Designing a helical minibinder against a fatty acid kinase subunit A-like domain

The binder covers a stretch of the target's beta strands and neighbouring loops, where nonpolar side chains lie among glutamates. The target is a Chloroflexota protein containing a fatty acid kinase subunit A-like C-terminal domain.

Target sequence: MLSLIPDGDVDSVADRMTKAISNVKTGEITVATRSVEIDGVVVKDGQVIALLDGKLVVSAETVEQGVMDLLEKAEAAEHEIVTLFYGEGMTHVEANRIADVIRAKYSSLEVEVQEGAQPHYQFIISIE

Starting binder, 63 residues long: MSKEEAEEAMRELREIMKPLMRAIAELAKKNDSPESIELSRTAQLAAVGFYVETRRAIRRAAQ

Predicted complex (target, then binder):
């Protein structure tokens, strides 16, 4: 069996990418394709899930609820800027509507919306 | 830099980010494999990190 395990160059690249990401909390919103329990979170097929820094922390009924629950888990009230990168399955209109919900709850946060076009994630979210 | 110069730099940064994120997504769709999807995810997360760090640098320079 051939294993594609890169040598030390991969470790160096991973370190640089980790440092860039670690200076911001990063969320990802997607839809579960099967039922599982991961890191103490029970997820049912078809539910919206959110990852915070790569760890599943939220399961919700709607994209909006997943976003709002993720921000609570990330302690967004203690931060200054949230940026939403909406994916291929989201519209500009819906993403801005969700941004307005965030602004209403976190009146001191700067909220920015950008197109990300990612095919499997409704949102990538930076929290800084 | 001035506030006006920083706003222009941010506008340019956002304009660079849009085609970058879209290009990564389009390449993943053409090579629709689990490996390609995961690499695309990783690349987009890194691009977001680049955006955040560059915005911080721009704002710091405008102080």
């Amino acid at each position: 069996m051939l294993s594609l395990i890169p040598d030390g160059d991969v470790d160096s690249v991973a370190d640089r990418m980790t440092k860039a990401i670690s200076n911001v909390k990063t969320g990802e919103i997607t839809v579960a394709t099967r039922s599982v329990e991961i890191d103490g979170v029970v997820v049912k097929d078809g539910q919206v899930i959110a990852l915070l820094d790569g760890k599943l922390v939220v399961s919700a009924e709607t994209v909006e609820q997943g976003v709002m629950d993720l921000l609570e888990k990330a302690e967004a009230a203690e931060h200054e800027i949230v940026t939403l990168f909406y994916g291929e399955g989201m519209t500009h209109v819906e993403a801005n509507r969700i941004a307005d919900v965030i602004r209403a709850k976190y009146s001191s946060l700067e909220v920015e919306v950008q197109e990300g076009a990612q095919p499997h994630y409704q949102f990538i979210i930076s929290i800084e | 830099m001035s506030k006006e110069e920083a706003e222009e730099a941010m506008r340019e940064l956002r304009e660079i980010m849009k085609p970058l994120m879209r290009a990564i997504a389009e390449l993943a769709k053409k090579n629709d494999s689990p490996e390609s999807i995961e690499l695309s995810r990783t690349a987009q997360l890194a691009a977001v990190g680049f955006y955040v760090e560059t915005r911080r640098a721009i704002r710091r320079a405008a102080q």

The binder meets this surface with two helices. All structures and binding outcomes here come from computation, not measurement. Each round makes replacements in the running best and is judged against it.

Do R55→K and R56→Q reduce the binder's affinity? No, predicted affinity increases, and this becomes the running best. On the second helix, K55 keeps the arginine's salt bridges to target E112 and E128, though not its contacts with I81 and T83. Q56 gives up a salt bridge to target E128. These losses do not explain the gain.

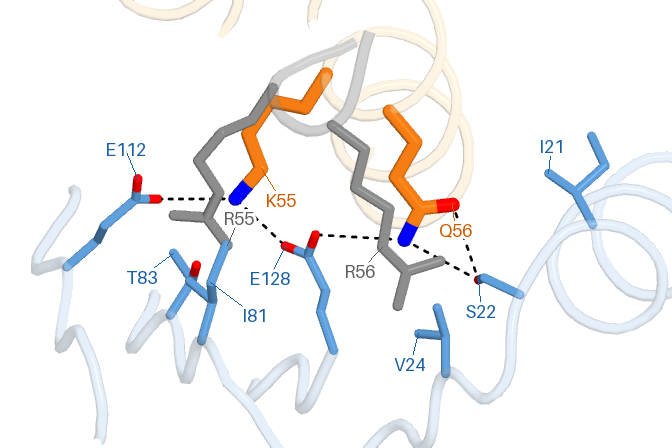
R55→K and R56→Q near target E112 and E128, with old side chains gray, new ones orange and target residues blue. Only one of the repeated predictions is pictured each time, with dashes for its possible hydrogen bonds; the discussion ignores those that don't recur across predictions.

Is the variant with M21→F and Q44→H a tighter or a looser binder? Looser, by prediction. F21, on the first helix, still rests against target F85 and G116, and H44, on the second, keeps the hydrogen bond to the G116 backbone. Binder V48 loses target I124, perhaps because the rigid rings disturb the fit.

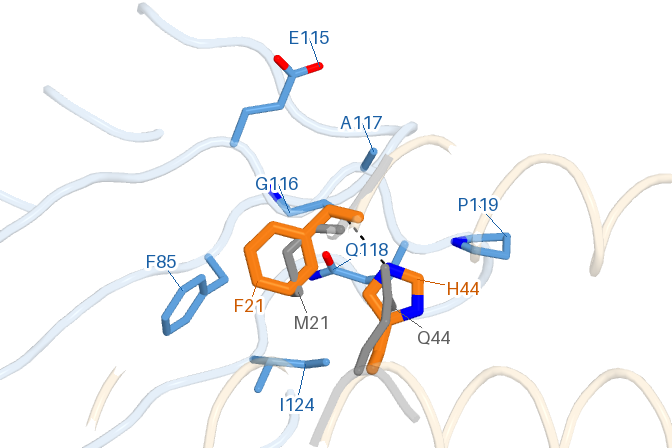
M21→F and Q44→H with target F85, G116 and Q118.

Should we expect R11→E and T42→K to boost binding? No, expect essentially no change. Neither position holds a lasting contact before or after, which probably explains why altering their charges matters so little.

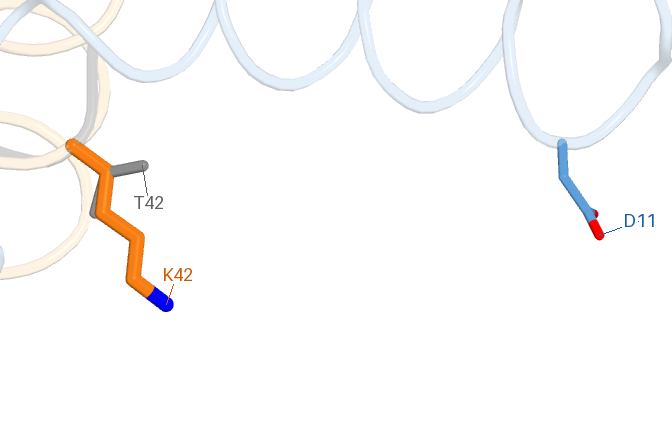
T42→K with target D11.

Might L45→H and E53→G make a weaker binder? Yes, a much weaker one is predicted. H45 hydrogen-bonds to target E28 but abandons the leucine's nonpolar contact with I124, and binder Q44 loses its bond to the target backbone. G53 drops a faint contact with target I21, and glycine may also destabilize the helix.

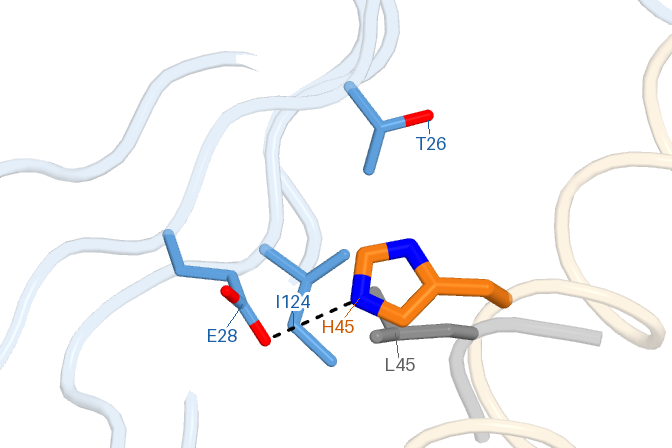
L45→H with target T26, E28 and I124.

Do R41→M and R60→S reduce affinity? Yes, computed affinity falls. Methionine still lies against target E28 and Y121 but cannot form the arginine's salt bridge to E28, a plausible cost. S60 sheds only a marginal contact with target I21.

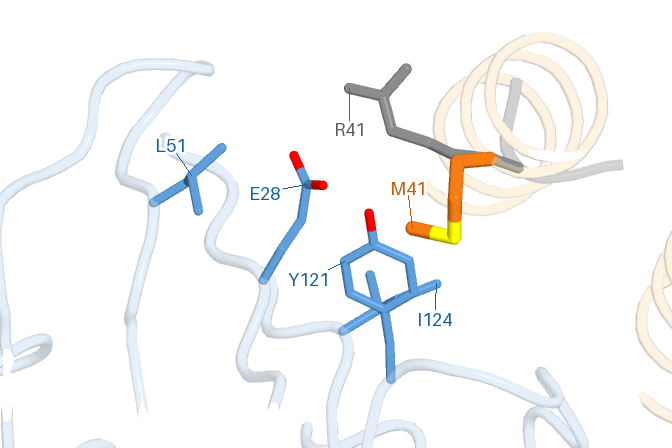
R41→M with target E28, Y121 and I124.

Do M21→S and Q44→Y give a tighter or a looser binder? Far looser, in the model. The small serine hydrogen-bonds to the target's G116 backbone but leaves F85, while Y44 reaches target P119 and I124 and loses its own bond to G116. A polar bond seems poor compensation for nonpolar cover.

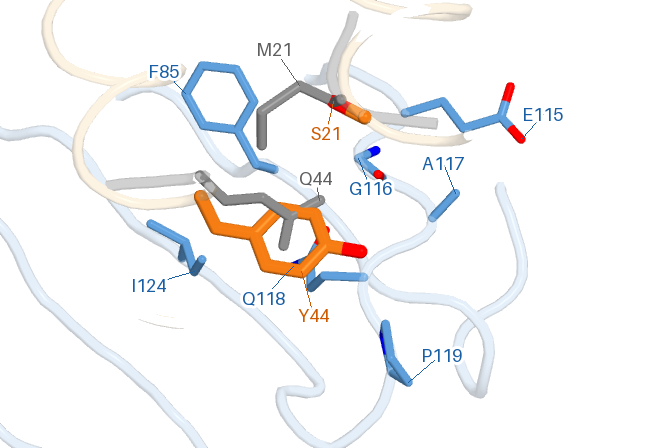
M21→S and Q44→Y with target F85, G116 and P119.

Should T42→V and V52→F boost binding? No, expect a steep decline. Position 42 stays clear of the target, and F52 meets target V24 and E128 just as valine did. The contacts leave the drop unexplained, though the ring may be too bulky here.

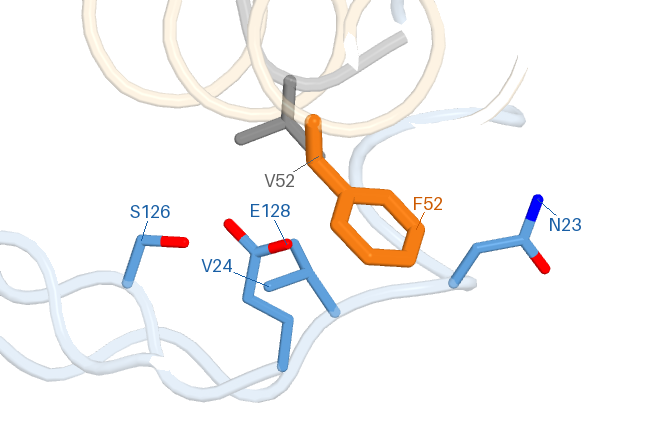
V52→F with target V24 and E128.

Would V52→N and R59→M weaken the binder? Yes, greatly, according to the prediction. N52 gains a hydrogen bond to target S126 but loses V24, which presumably prefers a nonpolar neighbour. M59 settles against target I81, removing a positive charge near E110. Binder M21 also slips off target F85.

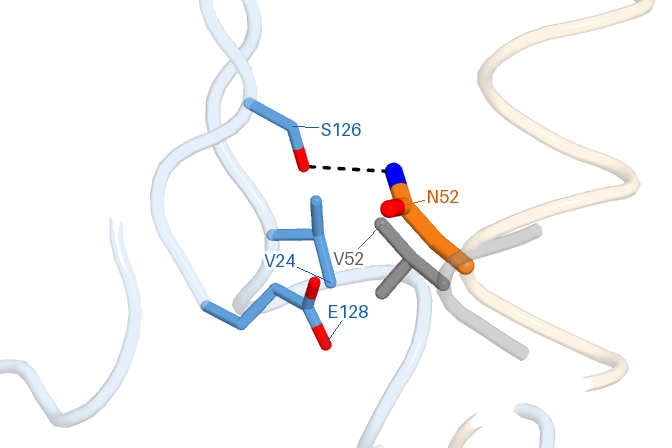
V52→N with target V24, S126 and E128.

Do A25→F and I37→K reduce affinity? Yes, predicted affinity drops sharply. F25 contacts target P119 instead of A117, and K37 gives up the isoleucine's hold on target H120. Binder M21, K29 and Q44 lose interactions too, suggesting that the large ring displaces the first helix.

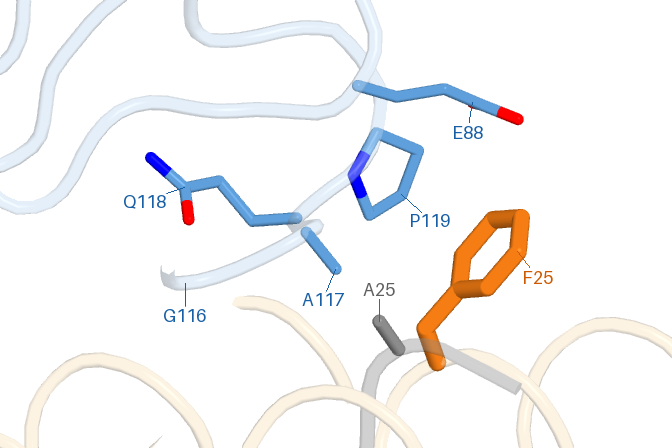
A25→F with target A117 and P119.

Is the variant with T42→Q and Q56→R tighter or looser? Neither; its modelled affinity roughly matches the running best. Position 42 remains out of contact, and either residue at 56 only grazes target I21, V24 and E128. This hints that the earlier gain owed more to K55 than to Q56.

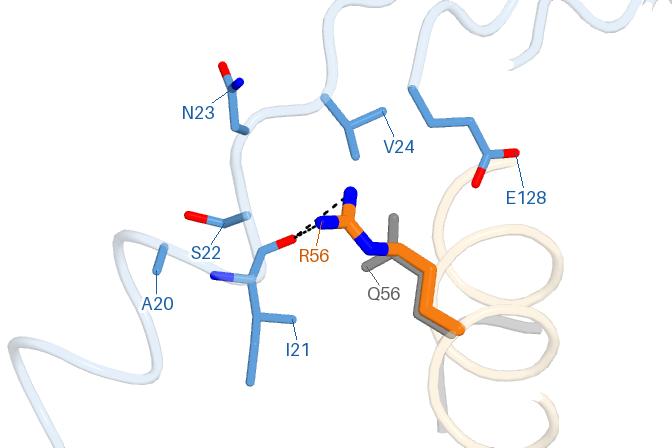
Q56→R with target I21, V24 and E128.

Should we expect P19→N and Q44→H to boost binding? Yes, a boost is predicted, and this becomes the running best. Position 19 makes no lasting contact, but removing proline may regularize the first helix, where binder M17 now reaches target F85. H44 stays against target Q118 without the bond to G116. Neither replacement can be credited alone.

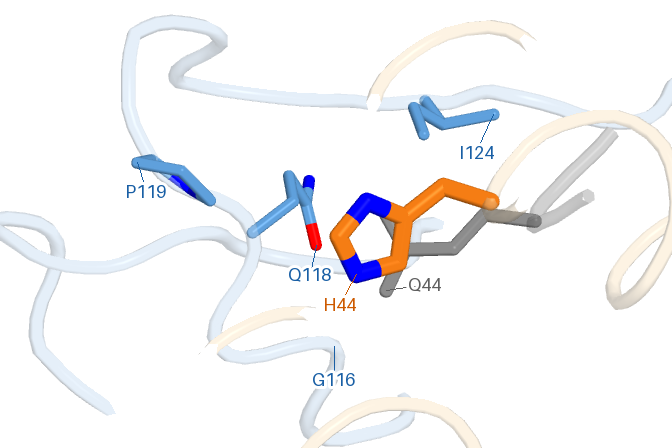
Q44→H with target G116 and Q118.

Might M21→F and I37→R make a weaker binder? Yes, weaker by prediction. F21 retains target F85 and G116, and R37 retains H120. However, binder M17 loses target F85 and binder V48 loses I124, so the ring may be crowding its neighbours.

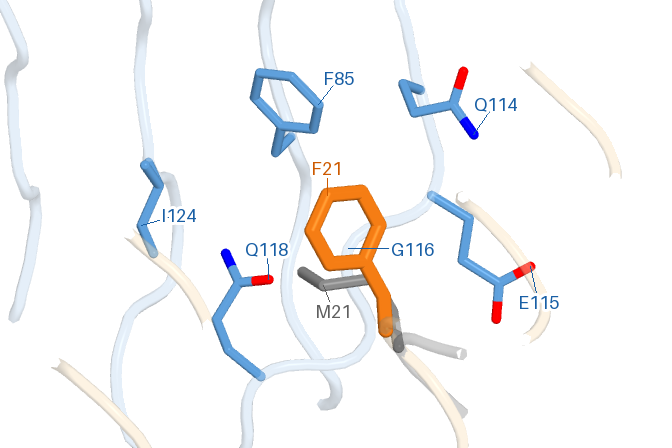
M21→F with target F85, G116 and I124.

Do M21→F and V52→T reduce affinity? Yes, computed affinity falls a long way. Both keep their target partners, but binder M17 again leaves target F85. Threonine has nearly valine's shape, so the deeper decline may reflect the cost of placing a hydroxyl against target V24.

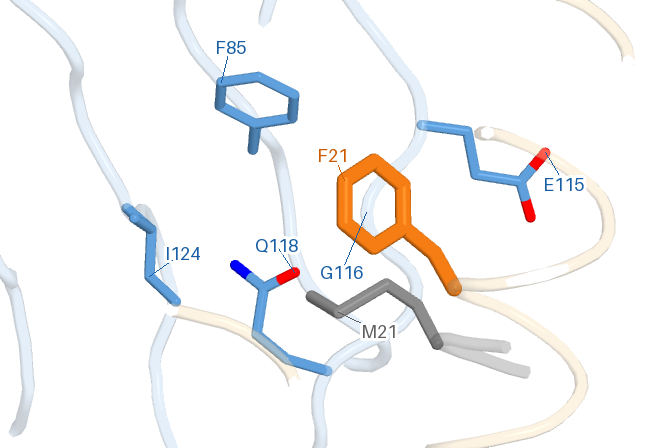
M21→F with target F85 and G116.

Do V48→A and V52→F make the binder tighter or looser? Much looser, the model suggests. The shorter A48 keeps target F85 but no longer reaches I124. F52 keeps target V24 and E128, yet the whole binder shifts, perhaps to accommodate a hollow beside a bulge.

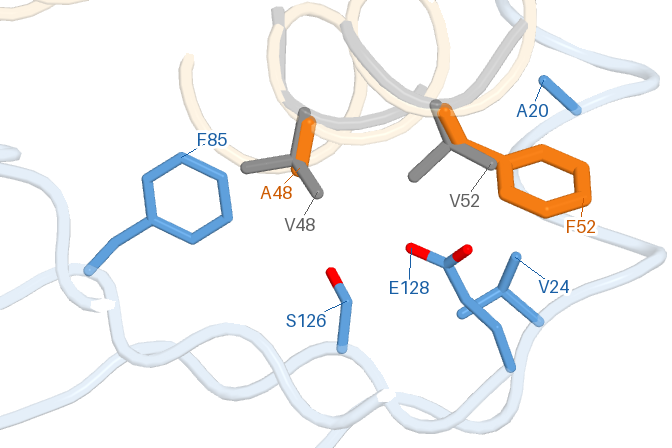
V48→A and V52→F with target V24, F85 and E128, the old binder laid onto the new pose.

Should M17→I and A25→Y boost binding? No, expect a large decline. The branched I17 only brushes target F85, where methionine sat firmly. Y25 keeps target A117, reaches P119 and hydrogen-bonds to E88, but binder R14 loses target Q114. Again, a ring at 25 may be too large.

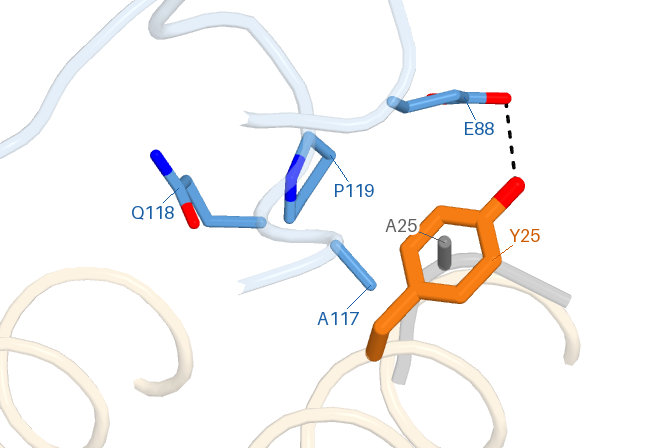
A25→Y with target E88, A117 and P119.

Would R14→V and A28→M weaken the binder? Yes, it is predicted to be weaker. V14 still touches target Q114, and M28 loses the alanine's slight contact with target P119. The contacts explain little, though removing a positive charge beside an acidic surface could matter.

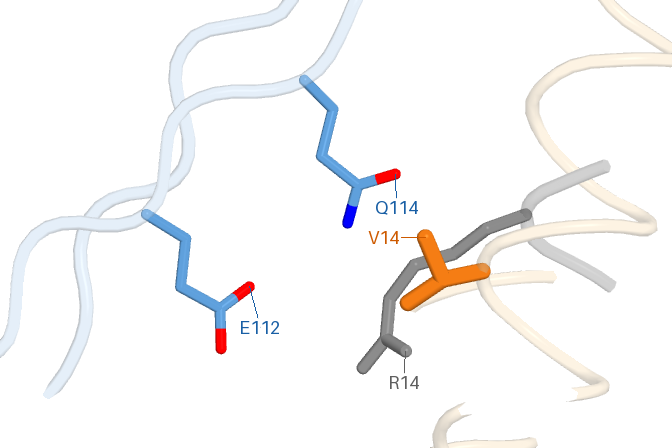
R14→V with target E112 and Q114.

Do R22→K and Q56→R reduce affinity? Yes, modelled affinity decreases. K22 preserves the salt bridge to target E115, and R56 turns a hydrogen bond with target E128 into a salt bridge. Binder I37 and V48, however, lose target H120 and I124, which may outweigh the added charge pairing.

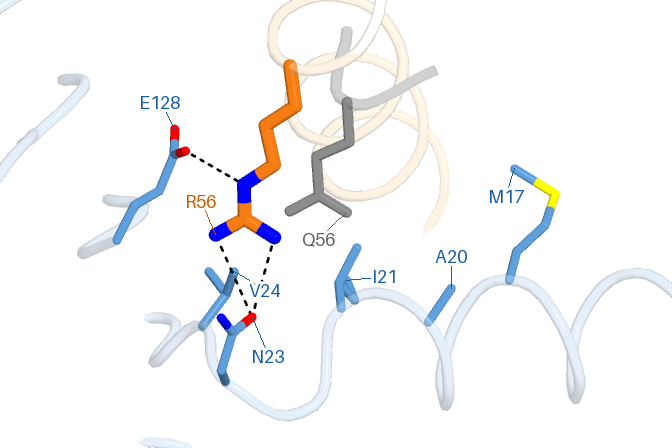
Q56→R with target V24 and E128.

Is the variant with R14→H and L45→W tighter or looser? Looser, by prediction. H14 only skims target Q114. W45 spreads onto target T26 and G27 and hydrogen-bonds to E28, but binder M17, V48 and V52 lose target F85, I124 and V24, respectively. The tryptophan may prop the surfaces apart.

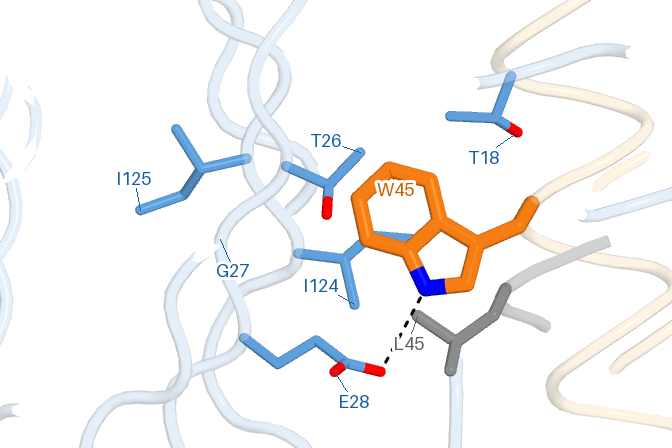
L45→W with target T26, G27, E28 and I124.

The overall best design carries P19→N, Q44→H, R55→K and R56→Q. It is predicted to bind better than the start, with a confidently modelled interface.

Final binder: MSKEEAEEAMRELREIMKNLMRAIAELAKKNDSPESIELSRTAHLAAVGFYVETKQAIRRAAQ

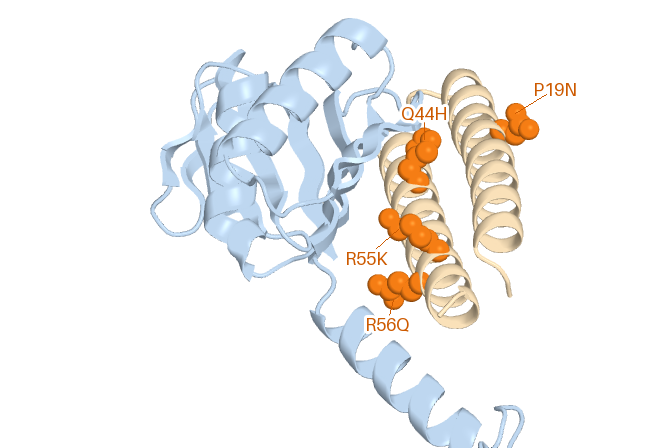
The final complex, with the target pale blue, the binder pale orange and side chains that differ from the start as orange spheres.

What does this target want? Because replacements came in pairs, each preference is an inference. The predictions favor a snug nonpolar core: flexible methionines at binder 17 and 21 against target F85, leucine at 45 and valine at 48 against target I124, and valine at 52 against target V24. Along the target's loop, they favor a small alanine at binder 25 against A117, histidine or glutamine at 44 against Q118, and isoleucine at 37 against H120. Binder Y51, never varied, covers target F85 and Q114 and hydrogen-bonds to E112.

Around that core, the predictions favor positive side chains facing glutamates: binder R22 with target E115, R41 with E28, K55 with E112 and E128, and R59 with E110. They also favor keeping binder R14 against target Q114, while binder 11 and 42 appear tolerant. They disfavor aromatic rings at binder 21, 25, 45 and 52, polar residues in the core, and possibly proline or glycine within the helices. A new hydrogen bond or salt bridge seems a poor trade whenever it costs close nonpolar packing.